The surface covered by the nanobody lay across several strands of its target, a GNAT family N-acetyltransferase, and the loops around them. It was chemically mixed, with acidic side chains set among aromatic and aliphatic ones. All structures and outcomes described here were computed by a predictive model rather than measured, and real binding may differ.

Target sequence: MALRPLNSAERALLEHLLSAEFDGAAELRAQLDRTEVVGPWAPGSVSVDLRVDEPGRHTGPSRLAPVGAAVLDEDGEYIGELLLWTDDAGRTLSALEYAWVTDDMPTVLPPVEHIWLV

Starting nanobody sequence: QVQLQESGGGLVQPGGSLRLSCAASGFTLSDYDMYWVRQAPEKGLEWVSTIIAIGGAIYYKDSVKGRFTVSRDNAKNTLYLQMNSLKPEDAAQYYCAARDPYVRGSKRYRGQGTQVTVSS

Here is the predicted structure of the unmutated complex.
Amino acid sequence: MALRPLNSAERALLEHLLSAEFDGAAELRAQLDRTEVVGPWAPGSVSVDLRVDEPGRHTGPSRLAPVGAAVLDEDGEYIGELLLWTDDAGRTLSALEYAWVTDDMPTVLPPVEHIWLV
Amino acid sequence: QVQLQESGGGLVQPGGSLRLSCAASGFTLSDYDMYWVRQAPEKGLEWVSTIIAIGGAIYYKDSVKGRFTVSRDNAKNTLYLQMNSLKPEDAAQYYCAARDPYVRGSKRYRGQGTQVTVSS
Repeated sequence: MALRPLNSAERALLEHLLSAEFDGAAELRAQLDRTEVVGPWAPGSVSVDLRVDEPGRHTGPSRLAPVGAAVLDEDGEYIGELLLWTDDAGRTLSALEYAWVTDDMPTVLPPVEHIWLV
Repeated sequence: QVQLQESGGGLVQPGGSLRLSCAASGFTLSDYDMYWVRQAPEKGLEWVSTIIAIGGAIYYKDSVKGRFTVSRDNAKNTLYLQMNSLKPEDAAQYYCAARDPYVRGSKRYRGQGTQVTVSS
């Protein structure tokens, strides 16, 4: 596996998602400086697996963080959502998913201005 | 086993109203992101409205805001689209679609559609 740091677009979106009010958001946000990208879910995908560089972090069950994030395009059309995945029963960042509704897989993350927290 | 069945389409005059239904089976409708999309002849698939499962937020395409209302009846496991003040540009095959946000990488399910025709 070729681990890399978060790029600026990924960091900005994760900061935005983790600004939502839910139990554990602050603890997840504290992980960002130690979070690495494991790899994309498919060639060219902006959905990525994440790894927090601490022992024992990626054990225990995966679950979806309770943050909703609609993605709108420049014309205000709903084109998908961002989903934040965790391991260790909500305590460890483990993936950022862009779930699109358009015909083609997106290859670029939306800017923060196009993300509406719900 | 997920199934979506649209109904309620038909022929209507400009300014008229229709209510589309989308009966869901094989899943609990309120746990899924639900969408209305449409396709007119020689055009691509166009998003119309969405209800997000997490949080329940509702979004509409700007050109239908104030004219269309999406709702759901959880007891009947059915999604609705109330379409008022219909215009010729609204004529299309209308589909409901669903995605389970609680399944990682889930795919979108879509029904067979129902035709809306607006006479000029």

Residues are numbered sequentially along each chain, not by an antibody scheme, and belong to the nanobody unless assigned to the target. At the start, Tyr35 of CDR1, framework Trp47 and several CDR2 residues gathered around target Tyr78, while Arg104 of CDR3 formed a salt bridge with target Asp49. Each round applied mutations to the best design so far, called the template, and was judged against it.

Round 1 introduced p.Lys107Leu in CDR3, for which the model expected binding to rise sharply. Neither lysine nor leucine made a lasting contact with the target, so the effect was probably indirect. Elsewhere, Tyr35 gained a hydrogen bond to target Glu81, and Thr50 gained one to target Tyr78. Trp47 left target Glu77 and took the place of Tyr35 against target Val101, while Ile52 withdrew from target Tyr78. The contacts did not show how exchanging a charged side chain for a hydrophobic one caused this rearrangement. The variant became the template.

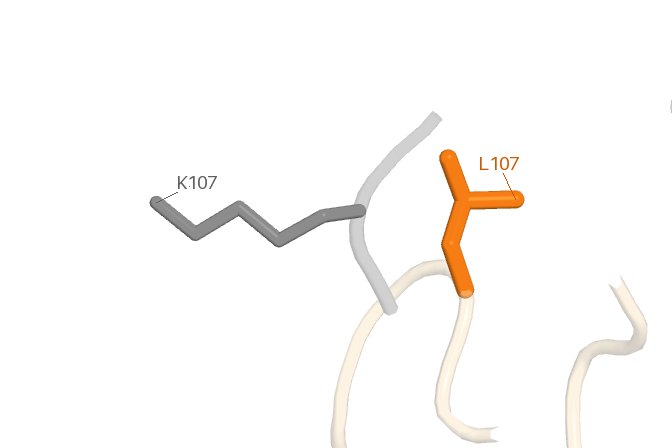
The site of p.Lys107Leu, with the old side chain gray and the new one orange; target residues, blue in these close-ups, are here too distant to be drawn. Dashes in these pictures mark polar contacts in a single prediction; some don't hold up in repeat predictions, and the text doesn't count them.

In round 2, p.Tyr32Phe in CDR1 was predicted to leave the complex with the target essentially unchanged. The mutation removed a hydroxyl group from a ring that had no steady contact with the target before or after, so there was apparently little to gain or lose. The template was kept.

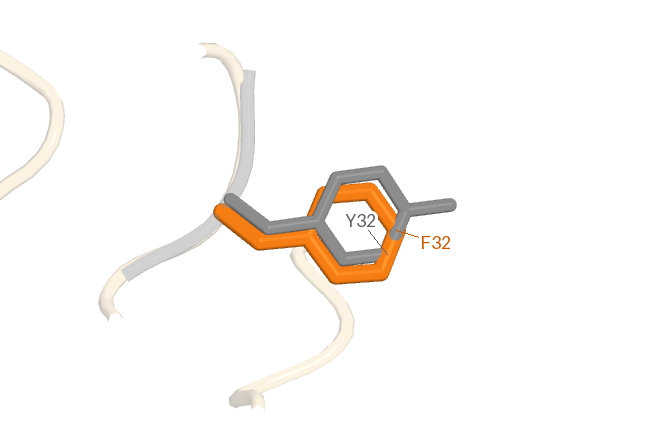
The site of p.Tyr32Phe, with no target residue near enough to be drawn.

Round 3 combined p.Thr50Leu in CDR2 with p.Arg104Lys in CDR3, after which predicted binding was greatly reduced. In the template, Thr50 lay against target Tyr78 and hydrogen-bonded to it. Arg104 rested on target Trp41 and Trp85, paired with target Asp49 and hydrogen-bonded to target Ser94. Leucine lacks the hydroxyl of threonine, and lysine keeps the charge of arginine but not its flat guanidinium group. Either loss could have mattered, but the variant could not be placed reliably on the target, so its contacts were unknown. Both mutations were discarded.

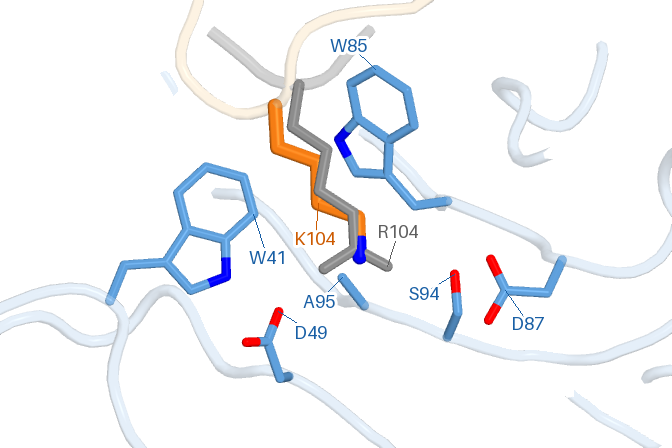
The site of p.Arg104Lys, with target Trp41, Asp49, Trp85 and Ser94.

For p.Asp33Ser in CDR1 and p.Gly55Ser in CDR2, made together in round 4, the model expected binding to rise. Asp33 had held a negative charge close to target Glu81, whereas the neutral Ser33 had no persistent partner. Ser55 grazed target Val118, where glycine had made no steady contact. Tyr59 also gained packing against target Leu72, and Arg104 against target Ala95, although Thr50 lost its hydrogen bond to target Tyr78. Relief of charge repulsion was a plausible explanation, but neither mutation was tested alone. Both entered the template.

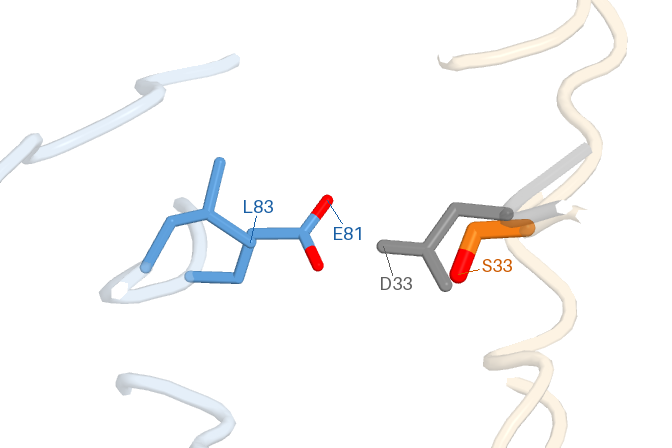
The site of p.Asp33Ser, with target Glu81 and Leu83.

Round 5 applied p.Tyr32Phe to the new template, and the computed outcome was a complex of about the same stability. Position 32 again made no lasting contact. Arg104 lost its packing against target Trp41 at no evident cost, and the mutation was not retained.

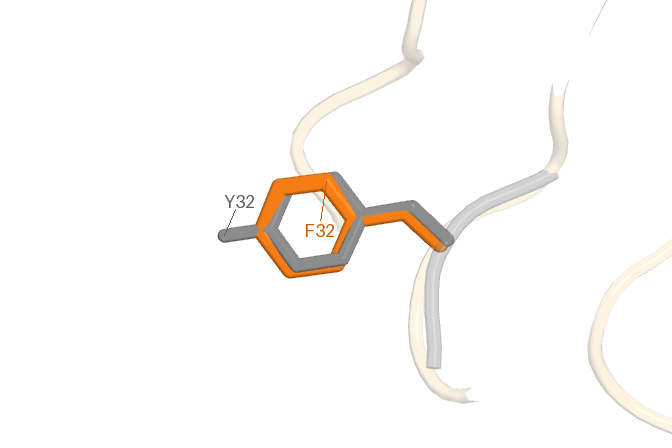
The site of p.Tyr32Phe, with no target residue within drawing distance.

After p.Pro101Arg in CDR3, the mutation of round 6, binding was tentatively predicted to be reduced. Pro101 had held target Leu64 through both packing and a hydrogen bond between the backbones. Arginine kept neither and only brushed target Ser62 and Trp85. Because proline restricts the backbone, it may also have helped to shape the loop. New contacts from Ser33 and Ile52 to target Glu81 evidently did not compensate, and the template stood.

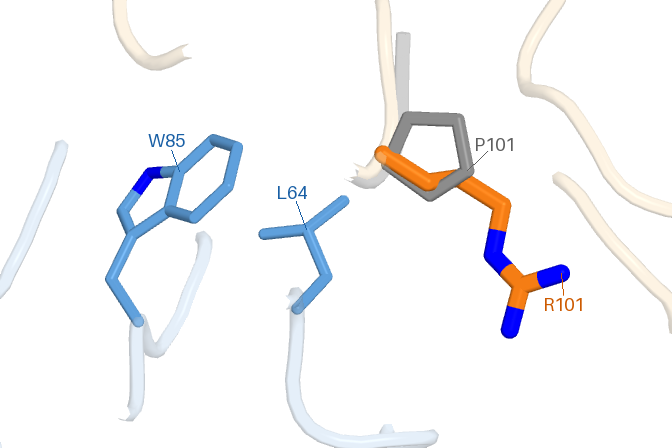
The site of p.Pro101Arg, with target Leu64 and Trp85.

Round 7 paired p.Tyr32Phe with p.Ala57Val in CDR2, and the model expected binding to hold. Ala57 had sat against target Val118, but the larger, branched valine made only glancing contact, so added bulk did not yield closer packing. Phe32 remained without a partner, and Arg104 lost its packing against target Trp41 and Ala95. Neither mutation was carried forward.

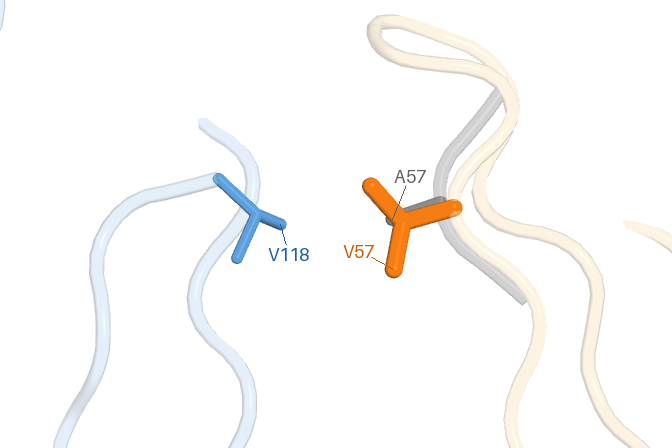
The site of p.Ala57Val, with target Val118.

In round 8, p.Asp31Ile in CDR1 together with p.Pro101Arg was predicted to destabilize the complex. The nanobody shifted on the target, and position 31, previously free, lightly touched target Leu64. Arg101 gave up the proline's hold on that leucine and instead engaged target Trp41, Trp85, Asp49 and the backbone of target Ser94. Arg104 in turn lost target Trp85 and Ser94, which suggested that the two arginines competed for one site. The template was unchanged.

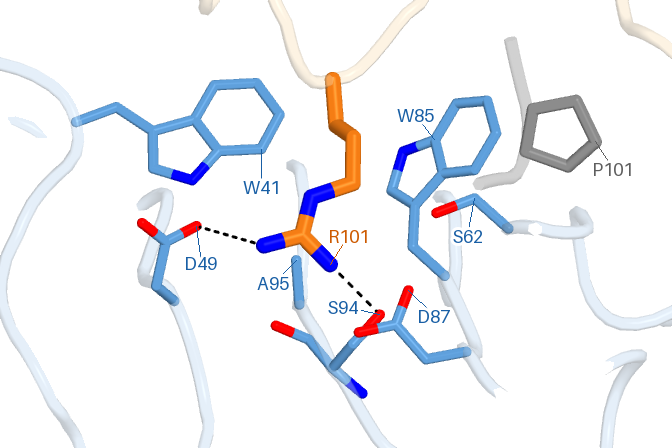
The site of p.Pro101Arg, with the old binder laid onto the new pose beside target Trp41, Asp49, Trp85 and Ser94.

Round 9 introduced p.Ser55Phe and p.Arg104Tyr, after which modelled binding was much reduced. In an altered pose, Phe55 spread across target Pro66, Val67, Gly68 and Val118, well beyond the reach of serine. Tyr104, however, kept only target Trp41 among the arginine's partners, and Pro101 lost its backbone bond to target Leu64. A neutral ring cannot form a salt bridge with target Asp49, although the bulk of Phe55 might also have moved the nanobody. The pair was dropped.

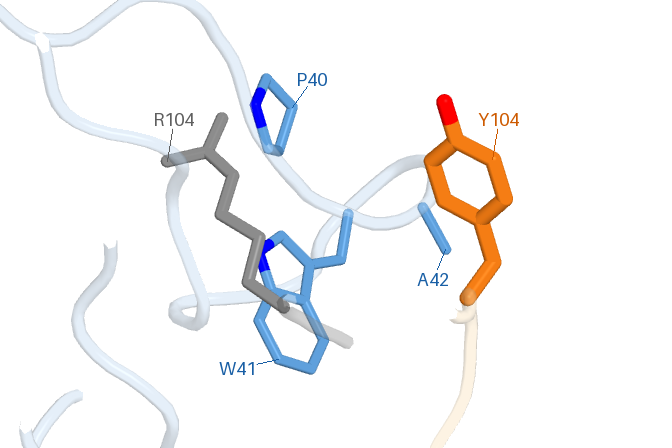
The site of p.Arg104Tyr, with the old binder superimposed on the new pose beside target Pro40, Trp41 and Ala42.

For p.Arg104Trp, made alone in round 10, the model expected binding to fall. Tryptophan lay against target Trp41 and Ala42, forfeiting the salt bridge to target Asp49, the hydrogen bond to target Ser94 and the packing against target Trp85 and Ala95. The pose changed, and the backbone bond between Pro101 and target Leu64 was lost. A large, flat side chain thus seemed insufficient without the arginine's polar interactions, and the template kept Arg104.

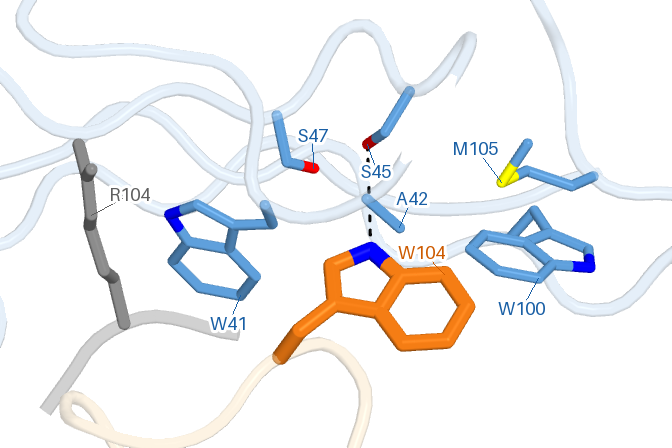
The site of p.Arg104Trp, with the old binder laid onto the new pose beside target Trp41, Ala42, Ser45 and Ser47.

Round 11 joined p.Ala53Leu in CDR2 to p.Pro101Arg, and the predicted outcome was a strongly destabilized complex. Leu53 just reached target Leu64, whereas alanine had made no steady contact. Arg101 this time preserved the backbone bond to that target residue, but not the packing. All three variants bearing Arg101 had therefore lost the proline's packing, which suggested a role for the ring itself. The contacts did not explain why this decline was so large. Neither mutation was kept.

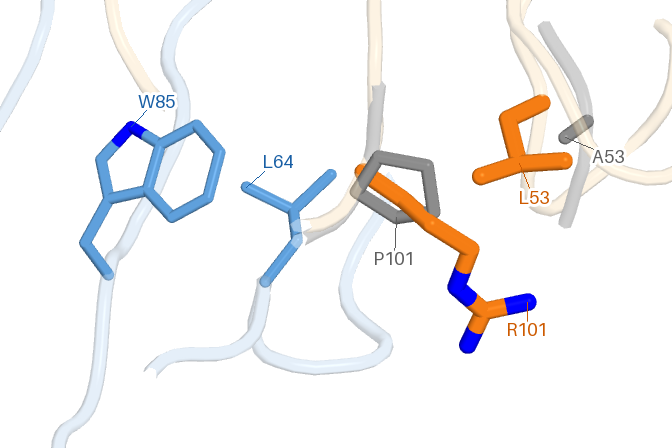
The sites of p.Pro101Arg and p.Ala53Leu, with target Leu64 and Trp85.

After p.Arg104Leu in round 12, binding was reduced, according to the model. The shorter, uncharged leucine kept none of the arginine's contacts and found no stable replacement. The nanobody moved, bringing Tyr32 against target Leu64 and Trp85 but breaking the backbone bond from Pro101 to that leucine. Aliphatic bulk, like aromatic bulk, appeared a poor match for a site containing a carboxylate, and the mutation was set aside.

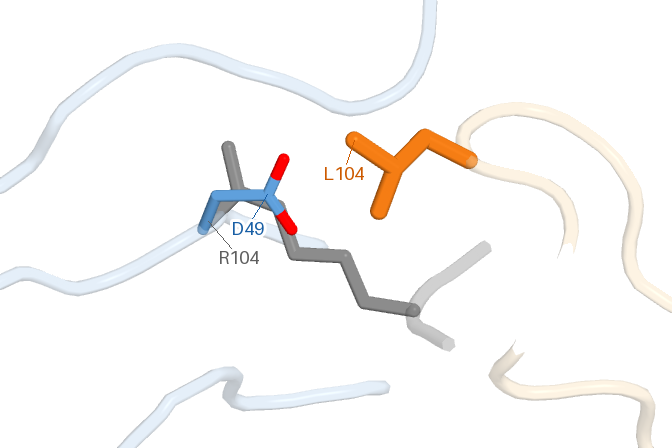
The site of p.Arg104Leu, with the old binder superimposed on the new pose beside target Asp49.

For p.Arg108Leu in CDR3, tested in round 13, the model expected binding to hold. Arg108 had contacted target Val101 in the starting design, but in the current template it had no steady partner, and leucine found none. Its charge thus seemed dispensable. A new hydrogen bond from Ser106 to target Glu97 brought no clear advantage, and the template remained as it was.

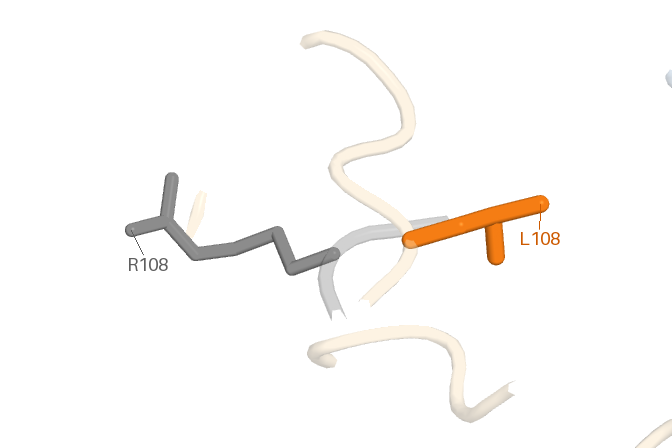
The site of p.Arg108Leu, with no target residue close enough to appear.

In round 14, p.Arg99Met in CDR3 was predicted to destabilize the complex. Arg99 had leaned on target Leu83 while forming a salt bridge with target Glu97. Methionine, which resembles the hydrophobic stem of arginine, preserved the packing but could not pair with the acid. The lost salt bridge was therefore the likely cause, and Arg99 was retained.

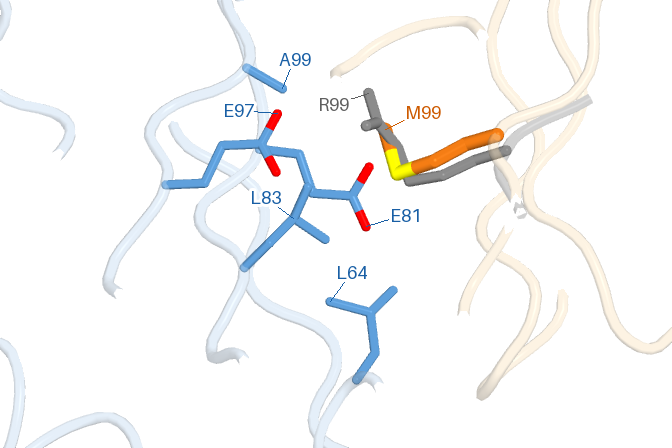
The site of p.Arg99Met, with target Glu81, Leu83 and Glu97.

Round 15 made p.Tyr102Asn in CDR3, after which binding was tentatively predicted to be unchanged. Tyrosine had lain against target Arg63, whereas the smaller, polar asparagine only skimmed target Ser62, Arg63 and Trp85. Arg104 also lost its packing against target Trp41. The tyrosine ring apparently contributed little, but without a gain the mutation was not adopted.

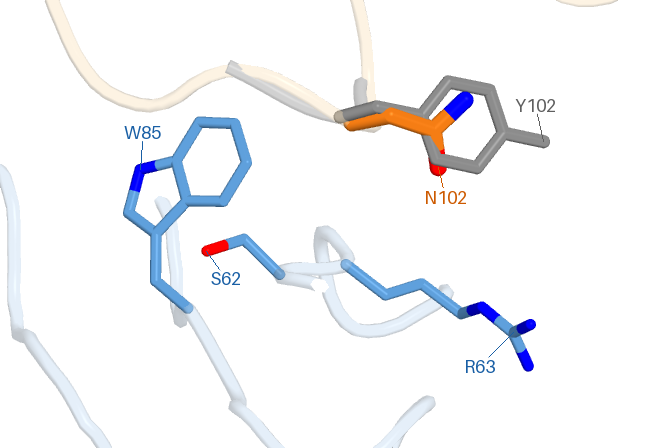
The site of p.Tyr102Asn, with target Ser62, Arg63 and Trp85.

For p.Ser55Met in round 16, the model expected binding to fall. Methionine settled against target Val118, which serine had only grazed, so the contacts did not account for the result. As with Phe55, fuller hydrophobic contact accompanied a poorer prediction, perhaps because this loop position suited a small residue. Serine stayed in the template.

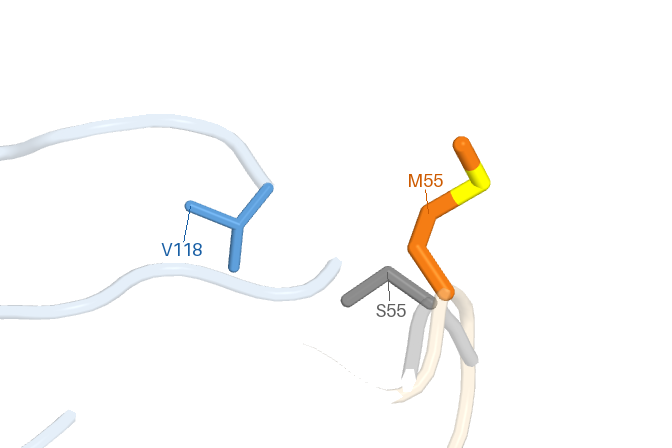
The site of p.Ser55Met, with target Val118.

Round 17 introduced p.Arg99Asn, and the computed outcome was a less stable complex. The short, neutral asparagine lost the salt bridge to target Glu97 and made only marginal contact with target Glu81 and Leu83. Ser33 and Ile52 gained contacts with target Glu81 without making up the difference. Since neither a polar nor a hydrophobic substitute matched arginine, the charge pair seemed to be the important feature. The mutation was discarded.

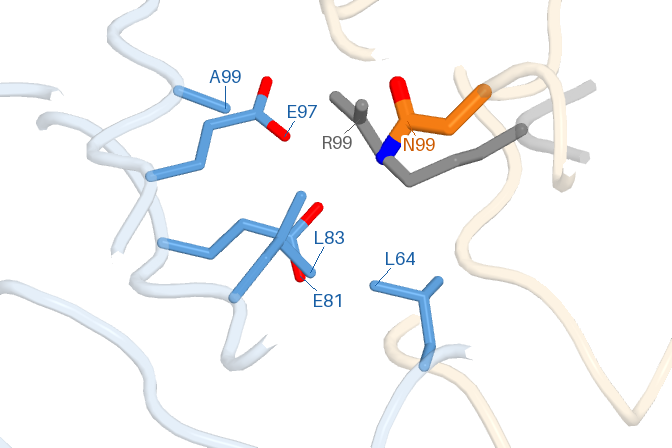
The site of p.Arg99Asn, with target Glu81, Leu83 and Glu97.

The best design overall was the template established in round 4, carrying p.Asp33Ser, p.Gly55Ser and p.Lys107Leu. It was predicted to bind far better than the starting nanobody, and its interface was modelled with confidence.

Final nanobody sequence: QVQLQESGGGLVQPGGSLRLSCAASGFTLSDYSMYWVRQAPEKGLEWVSTIIAISGAIYYKDSVKGRFTVSRDNAKNTLYLQMNSLKPEDAAQYYCAARDPYVRGSLRYRGQGTQVTVSS

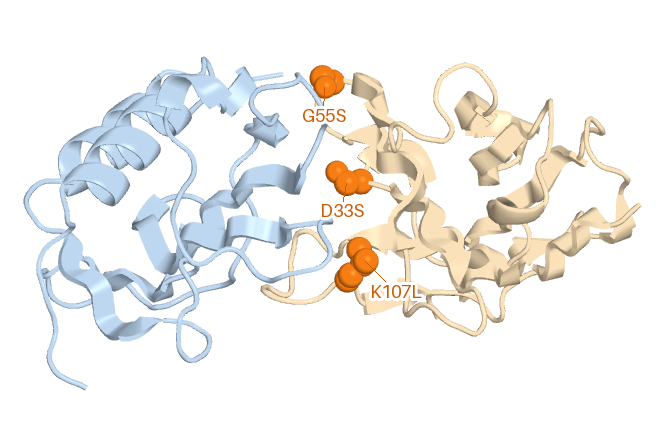
The whole final complex, with the target pale blue, the nanobody pale orange and the side chains from p.Asp33Ser, p.Gly55Ser and p.Lys107Leu as orange spheres.

Taken together, the predictions favored a binder that met the target's acidic residues with well-placed arginines in CDR3. Arg104 paired with target Asp49 while engaging target Trp85 and the backbone of target Ser94, and Arg99 paired with target Glu97 beside target Leu83. Between them, position 101 was better served by proline, held against target Leu64, than by another arginine. Tyr35 hydrogen-bonded to target Glu81, and the remaining interface was largely hydrophobic: Trp47, Thr50 and Tyr59 surrounded target Tyr78, Ile52 and Ala57 covered target Val118, and Ile54 met target Pro66. Most of these supporting positions were never varied.

The predictions also favored leucine over lysine at position 107 and, as a pair, serines at positions 33 and 55, the former removing a negative charge near target Glu81. Positions 32, 57, 102 and 108 tolerated the substitutions tried. The changes to avoid, on this computed evidence, were neutral replacements for Arg99 or Arg104, arginine in place of Pro101, and a large hydrophobic side chain at position 55.